Student: A lone histidine sits on a strand of this site on the DUF2470 domain-containing protein. What does a nanobody need to fit around it?

The target is: MPHIFDEAALSGVLGHMNNDHADDNLLIARAFSPLADVISSEMTSFDGAAGQWHVITADGTEDVIRVPWPGGDITERREVRREIVALYDAACARLGVTARPHD

The starting nanobody is: EVQLVESGGGVVQPGGSLRLSCAASGFTFDYVMMYWYRQAAGIERELIAAITFSGTIVYVDSVKGRFTISRDNSENTMYLQMNSLRAEDTGLYYCARLDFVIGRDGYTSLKKSWGQGTLVTVSS

Modelled complex:
């Protein structure tokens, strides 16, 4: 059973990703979605095992994708940020896009 | 209570224009995903346009270049300007807010809050 985060953690992470890192969401979705031509991605949830994104394709198909954390299962909010950075880096590598530096 | 009310539908000839409105109450548009869908007879609702959390505007290919989504946060109203209308655009048009519901098992499901729709008929 993956760790279940409380509503404050969900709200904080989802708000940050969707308001400040929309391009990262899109890269992650394009890298890991089975669907072609993803034009929109919004992070909708996460738990100890994976993040979830709602995706929209150019022809209007919608889906929710679940992408496992690269480092495996987690239980703490600070680990979520680490894993999202790892997913972004992995997405950039898969797509052949130069990743931005992380401070 | 969340309420969405669509208006502005009507009958128009091919090549014509309509402007749809979606008046919202019970929430404000700031940091909310808002969507336009349409439903032709015998077909499931299809997404046509969205304003995402980040404020990015998304159009599906079938309406891109012809439809324009916008919003007026002071009036709590979203708009869909529809130009160069075609017979294929006929249907009920809905605005929606995307809600995420965390179930008892911790898994997220998607639920959309809908208005009642406004009918657009494009006929010669």
């Amino acid at each position: 059973m993956p760790h279940i985060f409380d509503e404050a953690a969900l709200s904080g992470v989802l708000g940050h990703m969707n308001n400040d890192h929309a391009d990262d969401n899109l890269l992650i979705a394009r890298a890991f979605s089975p669907l072609a031509d993803v034009i929109s991605s919004e992070m909708t949830s996460f738990d100890g095992a994976a993040g979830q994104w709602h995706v929209i394709t150019a022809d209007g198909t919608e889906d929710v994708i679940r992408v496992p954390w690269p480092g495996g299962d987690i239980t703490e909010r600070r680990e979520v940020r680490r894993e999202i950075v790892a997913l972004y880096d992995a997405a950039c590598a898969r797509l052949g896009v130069t990743a931005r530096p992380h401070d | 209570e969340v309420q969405l009310v669509e208006s502005g539908g009507g009958v128009v000839q091919p090549g014509g224009s309509l402007r749809l409105s979606c008046a919202a109450s019970g929430f404000t548009f700031d940091y909310v995903m808002m969507y336009w869908y349409r439903q032709a007879a015998g077909i499931e609702r299809e997404l046509i346009a969205a304003i995402t959390f980040s404020g990015t505007i998304v159009y599906v290919d079938s309406v891109k270049g012809r439809f324009t989504i916008s919003r007026d946060n002071s009036e709590n109203t979203m708009y869909l300007q529809m130009n160069s209308l075609r017979a294929e655009d006929t249907g009920l048009y809905y605005c929606a807010r995307l809600d995420f519901v965390i179930g008892r098992d911790g898994y997220t499901s998607l639920k959309k809050s809908w208005g009642q729709g406004t009918l657009v008929t494009v006929s010669s």

Tutor: Every structure and binding verdict here is predicted, and none is measured. Numbering runs sequentially along each chain, without an antibody scheme. Each candidate is compared with the reference, the best design so far. Initially that is the starting nanobody, which has no reliable placement on the target.

Student: Then M33 in its CDR1 and F53 in its CDR2 have no defined partners. What does M33->I/F53->S do?

Tutor: It ranks worse. With a branched side chain at 33 and a small polar one at 53, the binder remains unplaced, so no contacts explain the drop.

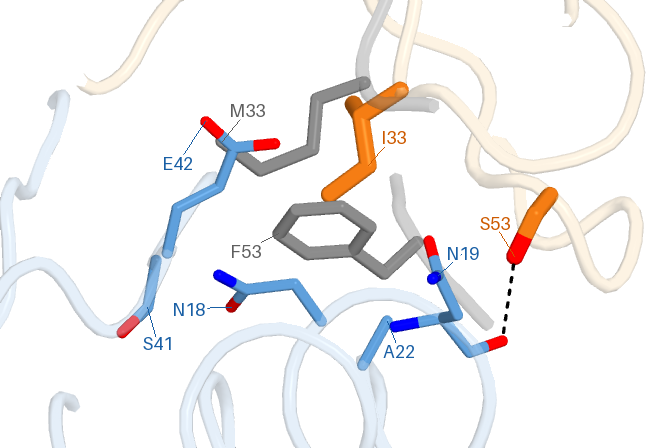
M33->I/F53->S near target N18, N19 and E42, with the old binder laid onto the new pose, old side chains gray, new ones orange and target residues blue. The close-ups each come from a single predicted structure, whose polar contacts are dashed; some don't hold up in repeat predictions, and the text doesn't count them.

Student: What about T52->Y/F53->L, two CDR2 neighbours that likewise lack known contacts?

Tutor: The pair underperforms in silico. One position gains a ring and the next loses one, but no settled pose emerges to separate their effects.

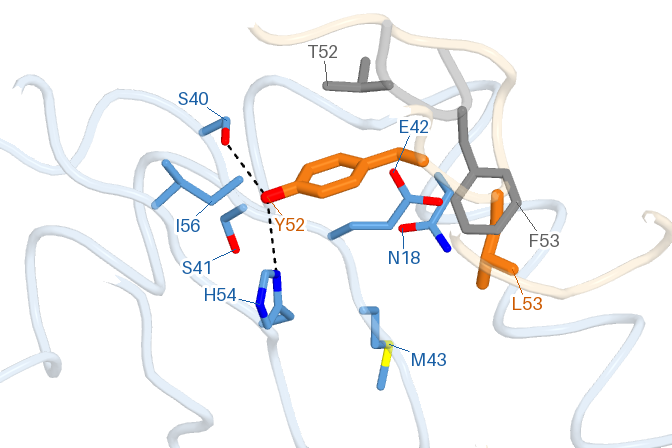
T52->Y/F53->L beside target N18, E42, H54 and I56.

Student: And S54->T/Y107->K, in CDR2 and CDR3 of the same unplaced binder?

Tutor: It comes out behind in the prediction. The extra methyl and the positive charge leave the docking uncertain and the cause unknown.

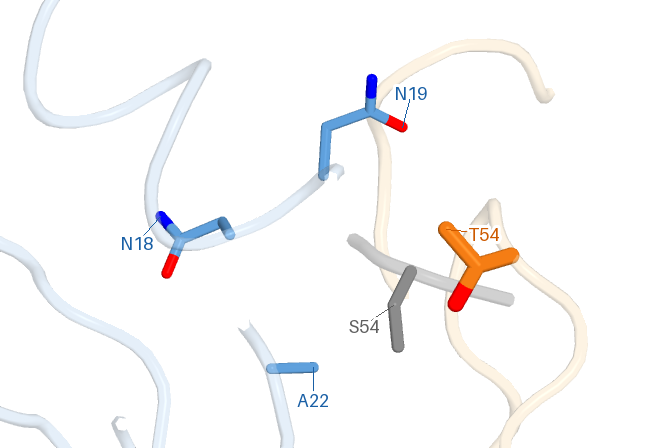
S54->T with target N18, N19 and A22.

Student: Y31->W/V58->L enlarges a residue each in CDR1 and CDR2, neither with an assigned partner. How does it fare?

Tutor: It is expected to reduce affinity. The added hydrophobic bulk produces no dependable interface to interpret.

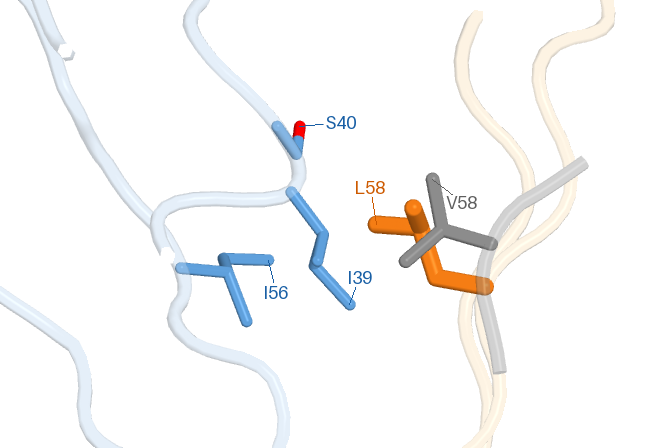
V58->L near target I39, S40 and I56.

Student: Suppose Y107->R is the only replacement, at a CDR3 tyrosine with no established contact.

Tutor: That ranks better and becomes the reference. The binder now has a credible pose, with R107 lying against target R66. Arginines can stack their flat ends, but their like charges also repel, so this contact does not readily explain the gain.

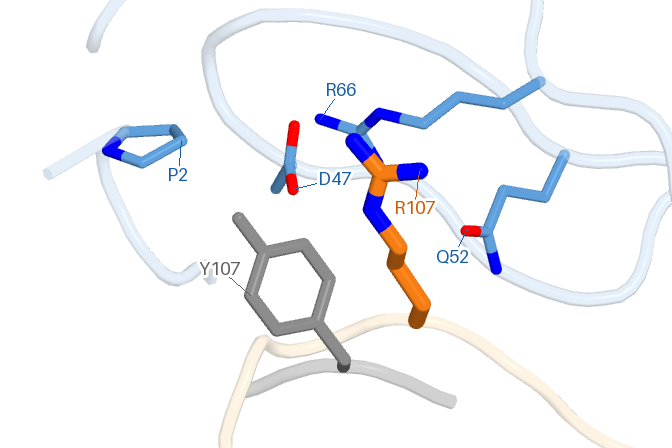
Y107->R among target P2, D47, Q52 and R66.

Student: In that pose, CDR3's I102 grazes target S45, and its L110 grazes the histidine, target H54. What follows from I102->M/L110->S?

Tutor: The candidate is predicted to bind more weakly, and its placement becomes uncertain. One or both old side chains may matter more than such light contacts suggest.

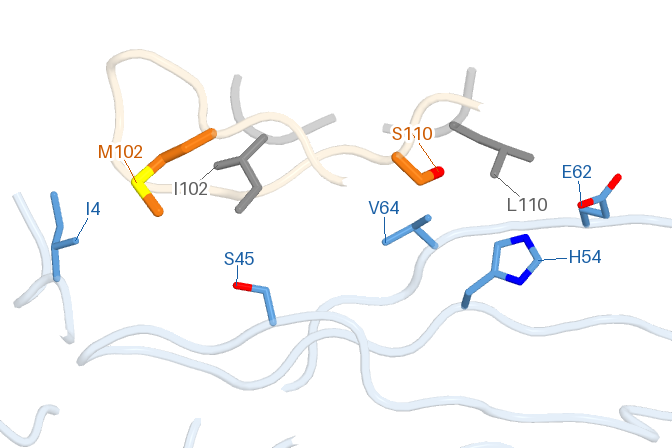
I102->M/L110->S with target I4, S45, H54 and V64.

Student: What if L110->N alone changes the residue brushing target H54?

Tutor: It ranks worse and loses the defined pose too. Asparagine is close to leucine in size but polar, which suggests that this position needs a hydrophobic surface against the target's strands.

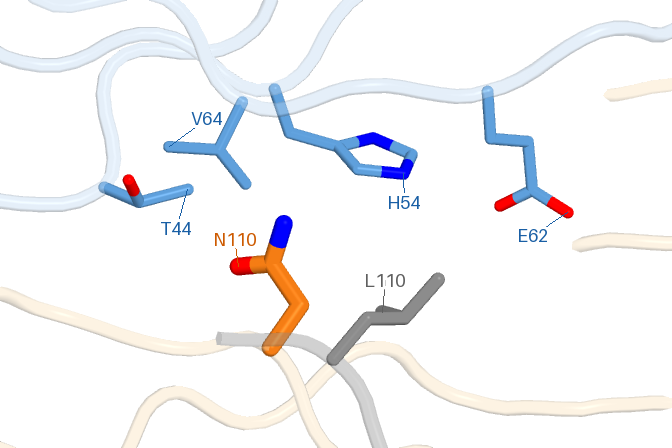
L110->N near target T44, H54, E62 and V64.

Student: Binder F53 rests on target E42 and has a backbone hydrogen bond to it, while F100 in CDR3 covers target T44 and H54. How about F53->N/F100->K?

Tutor: Predicted affinity falls, and no trustworthy pose remains. Exchanging both rings for polar side chains probably removes useful packing, though neither replacement can be singled out.

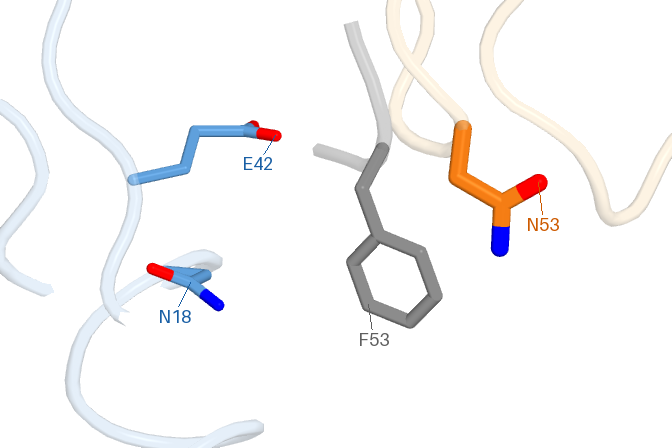
F53->N beside target N18 and E42, with the variant laid onto the earlier design's pose.

Student: And F53->R alone, where the ring meets target E42?

Tutor: It ranks about level, so the reference stays. R53 keeps the backbone bond, forms a salt bridge with E42 and hydrogen bonds to the backbone of target M43. Binder Y35 meanwhile trades packing on target I56 for a hydrogen bond to target E62. The new polar bonds may only repay the lost packing and the cost of shedding water.

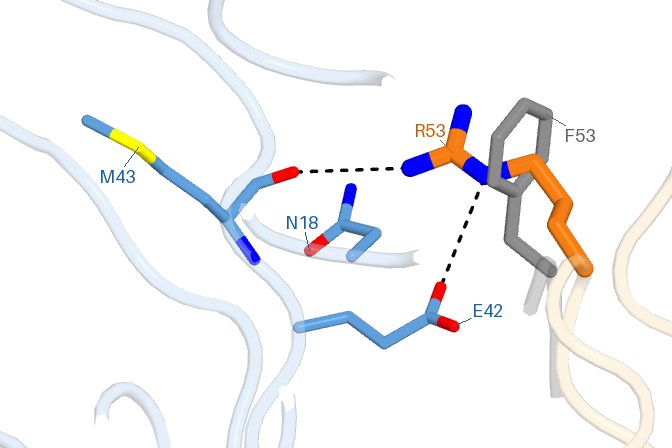
F53->R with target N18, E42 and M43.

Student: In the reference, CDR1's Y35 lies against target H54 and I56 and hydrogen bonds to that histidine, with F53 still on target E42. What does Y35->I/F53->L give?

Tutor: It outperforms in silico, and both replacements carry forward. L53 preserves the E42 contacts, I35 only skims target E62, and binder M33 now leans on I56. Binder R107 stops packing against target R66. Smaller aliphatic residues may let the surfaces settle together, but the credit belongs to the pair.

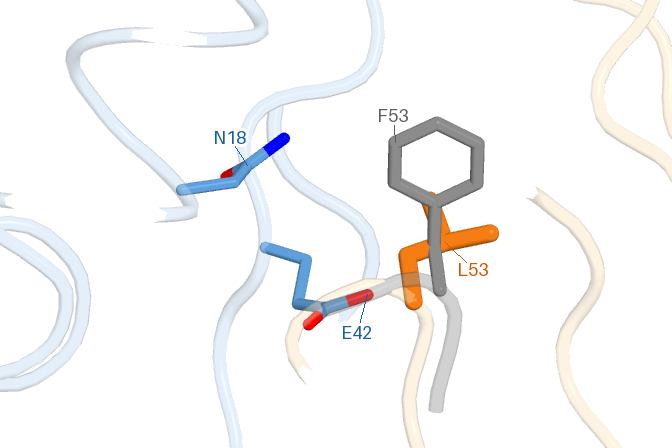
F53->L beside target N18 and E42.

Student: Within CDR3, F100 sits on target T44 and H54, and K111 has no consistent partner. What about F100->I/K111->Y?

Tutor: It is predicted to bind far more tightly and is the new reference. I100 retains T44, while Y111 has no lasting contact either. Elsewhere, binder L98 gains packing on target H54, L53 on target N18, and I102 on target E7, although binder T52 and S54 lose their hydrogen bonds to target E42. Broader packing plausibly outweighs those bonds, though each replacement's share is unknown.

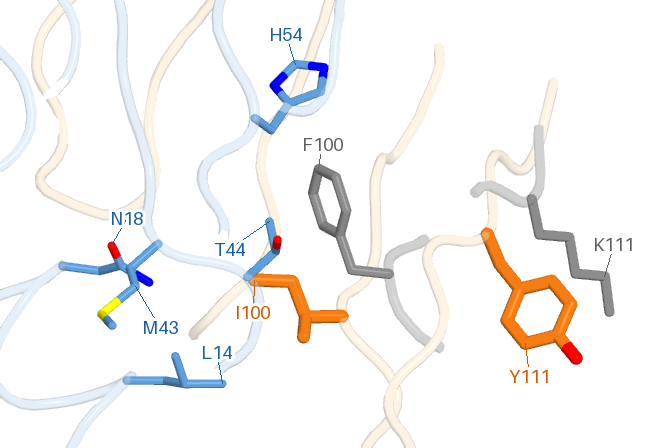
F100->I/K111->Y with target L14, N18, T44 and H54.

Student: M33->N/I35->K changes the CDR1 residues that rest on target I56 and skim target E62. Where does it land?

Tutor: Far behind in the prediction. N33 hydrogen bonds to target E42 and K35 makes a salt bridge with E62, but the methionine's packing is gone and binder L47 comes off E62. These polar links seem a poor substitute for nonpolar contact.

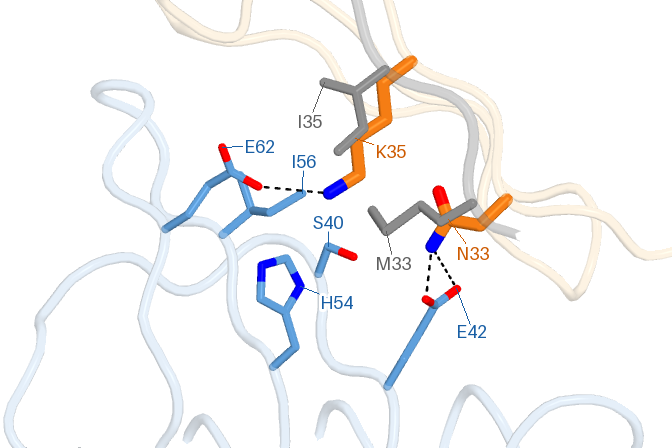
M33->N/I35->K facing target E42, H54, I56 and E62.

Student: Binder I102 lies on the target helix at E7, L10 and S11. T108, also in CDR3, packs against target L10 and S45 and hydrogen bonds to S45 and the T44 backbone. What of I102->F/T108->S?

Tutor: It underperforms in silico. F102 additionally reaches target L14, and S108 keeps the hydrogen bonds but loses the packing. Binder R107 picks up target I4, while L47 leaves target E62. Threonine's methyl may be missed, or the ring may be too bulky.

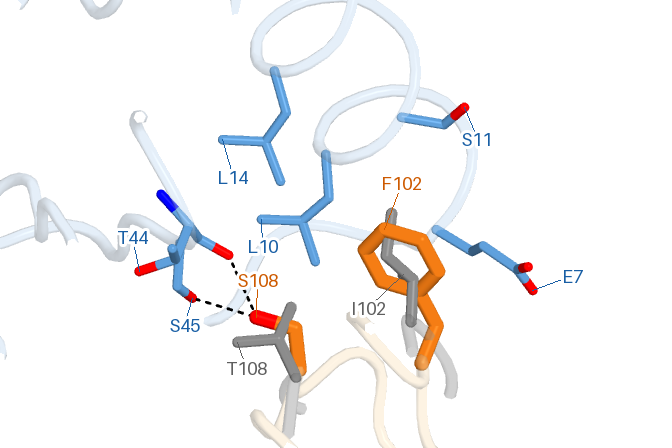
I102->F/T108->S with target E7, L10, S11, L14, T44 and S45.

Student: Binder L53 touches target N18 and E42, and CDR3's K112 has a salt bridge to target E62. What happens with L53->K/K112->N?

Tutor: It is expected to reduce affinity sharply, and the binder has no clear placement. Since arginine at 53 is tolerated in an earlier reference, the lost salt bridge is the likelier cause, but it is not tested alone.

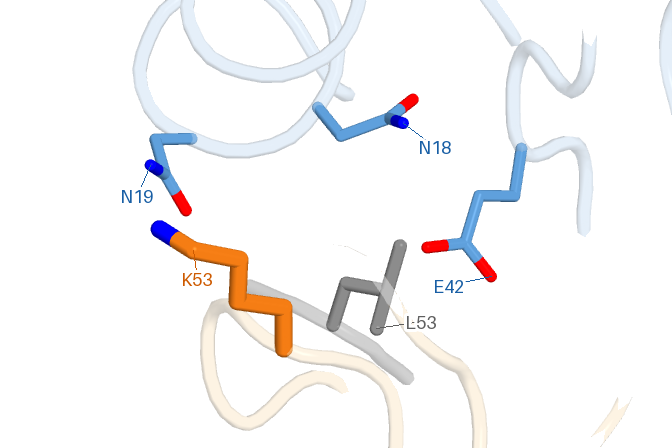
L53->K near target N18, N19 and E42.

Student: How does I100->H do, at the residue resting on target T44?

Tutor: It ranks worse. H100 still meets T44, and binder G106 and T108 add contacts to that strand. However, binder I102 loses target E7 and S11, T108 loses target L10, and R107 nears the like charge of target R66. The polar ring appears to loosen the loop's hold on the helix.

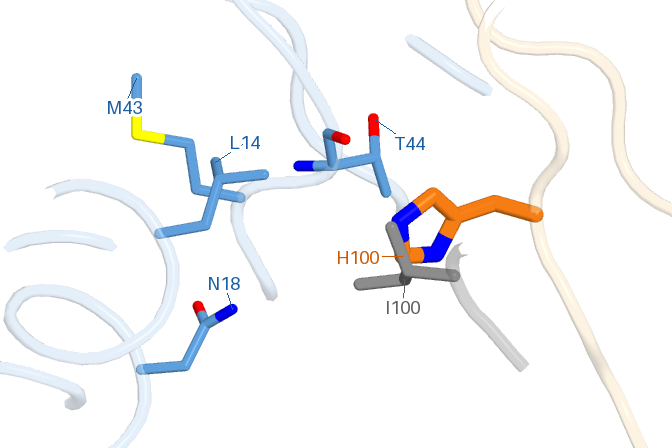
I100->H among target L14, N18, M43 and T44.

Student: And I100->R, at the same contact with target T44?

Tutor: That is predicted to bind more weakly. R100 forms a salt bridge with target E7 and touches target L14. Binder R107 pairs with target D47, though close to R66, and L110 reaches target V64. Yet binder I102 loses its helix packing entirely, so, as with histidine, the cost probably lies in dislodging a neighbour.

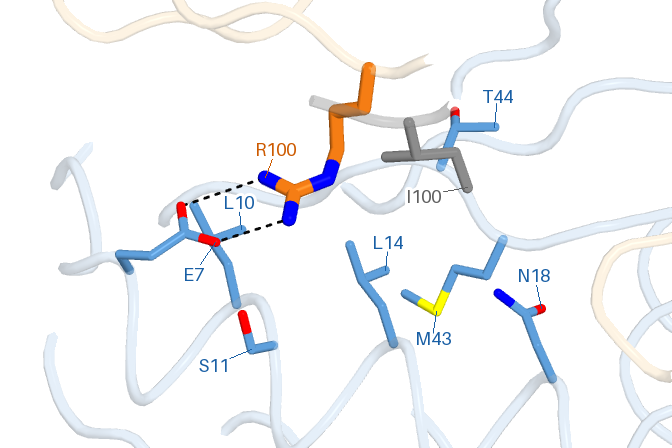
I100->R with target E7, L10, S11, L14 and T44.

Student: L53->S/I102->L alters the leucine on target N18 and E42 and the isoleucine on target E7, L10 and S11. What is the verdict?

Tutor: It comes out behind in the prediction. S53 keeps the backbone bond and adds a hydrogen bond to E42, but gives up leucine's packing, while L102 misses S11. Reduced coverage at either place could account for it.

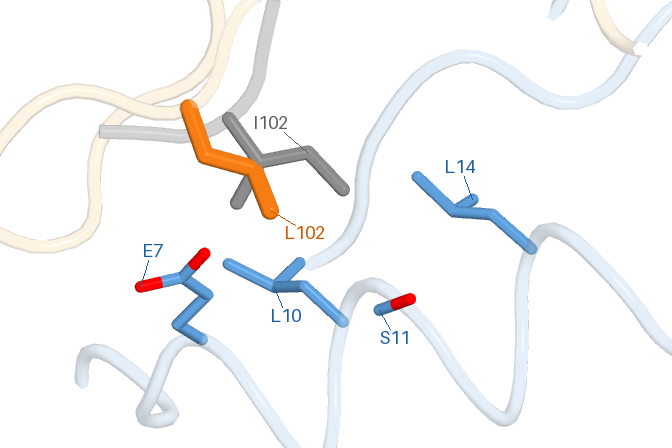
I102->L beside target E7, L10, S11 and L14.

Student: CDR3's D105 just reaches target I4, while T108 engages target L10, T44 and S45. What does D105->G/T108->F do?

Tutor: It ranks far worse. G105 still grazes I4, and F108 lies on T44 and S45 without threonine's hydrogen bonds. Binder I102 slips off target S11, though T52 regains a bond to target E42. The missing hydroxyl is a likely cause, and glycine may also slacken the loop.

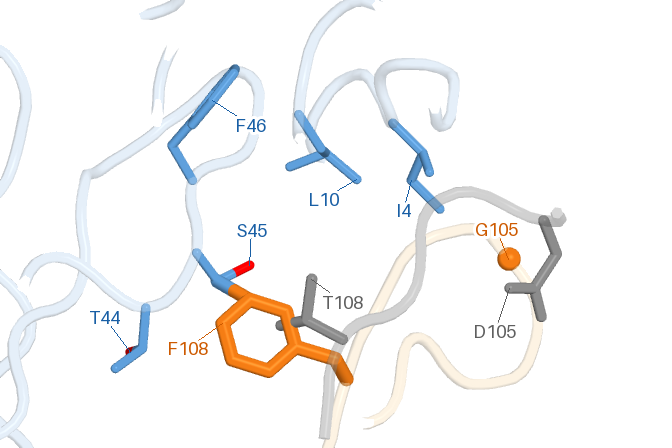
D105->G/T108->F near target I4, L10, T44 and S45.

Student: Binder M33 leans on target I56, and R107 now has no stable partner. How about M33->R/R107->Y?

Tutor: It underperforms in silico. R33 forms a salt bridge with target E42, Y107 meets target R66, and the pose shifts. Contacts appear at target G60, S45 and Q52, but binder L53 leaves target N18 and I102 leaves target E7 and S11. The new pairings may draw the binder away from the helix.

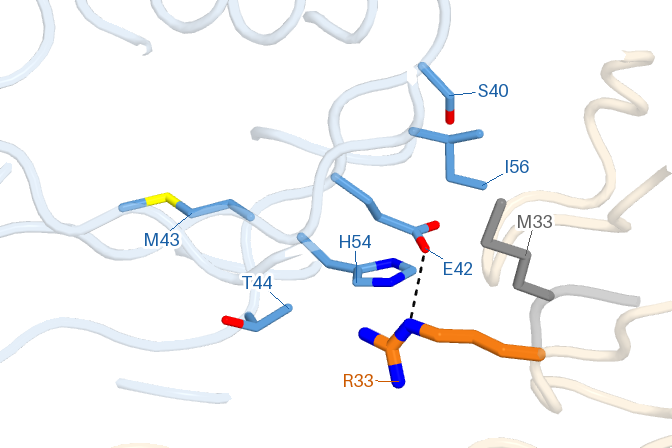
M33->R with target S40, E42, H54 and I56.

Student: Which design is best overall, and what does this target want?

Tutor: The best carries Y35->I/F53->L/F100->I/Y107->R/K111->Y. It ranks far better than the start and has a well-defined predicted interface.

Its sequence is: EVQLVESGGGVVQPGGSLRLSCAASGFTFDYVMMIWYRQAAGIERELIAAITLSGTIVYVDSVKGRFTISRDNSENTMYLQMNSLRAEDTGLYYCARLDIVIGRDGRTSLYKSWGQGTLVTVSS

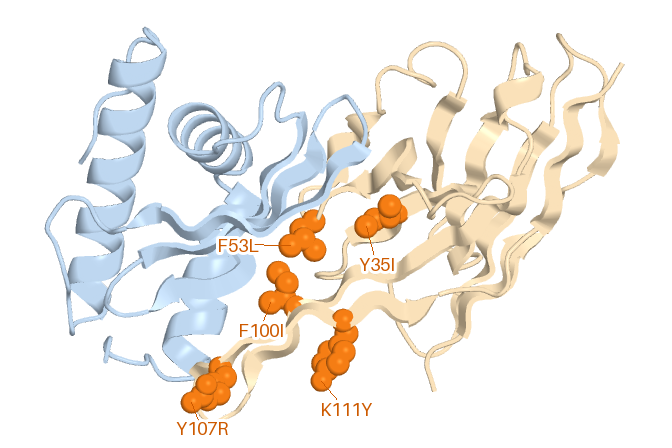
The whole final complex, target pale blue and binder pale orange, with side chains that differ from the start as orange spheres.

Tutor: The predictions favor medium-sized hydrophobic side chains spread over the strands and helix. Binder L98 and L110 cover target H54, I100 meets target T44, M33 rests on target I56, L53 spans target N18 and E42, and I102 lies along target E7, L10 and S11. Around them, binder Y31 touches target N19, V58 touches target I39 and S40, and framework V60 and D61 hold the target loop around A58.

The favored polar anchors appear to be a threonine at binder 108, bonding to target T44 and S45, and a lysine at 112, pairing with target E62, which framework Y37 and L47 also contact. Both inferences rest on double replacements. Binder R107 and Y111 belong to the favored design, though no steady contact explains them.

The predictions disfavor polar residues at binder 100 and 110, and, less certainly, polar residues at 33 or a bulky ring at 108. Above all, they argue against buying a new salt bridge or hydrogen bond at the price of existing packing, especially that of I102 on the target helix.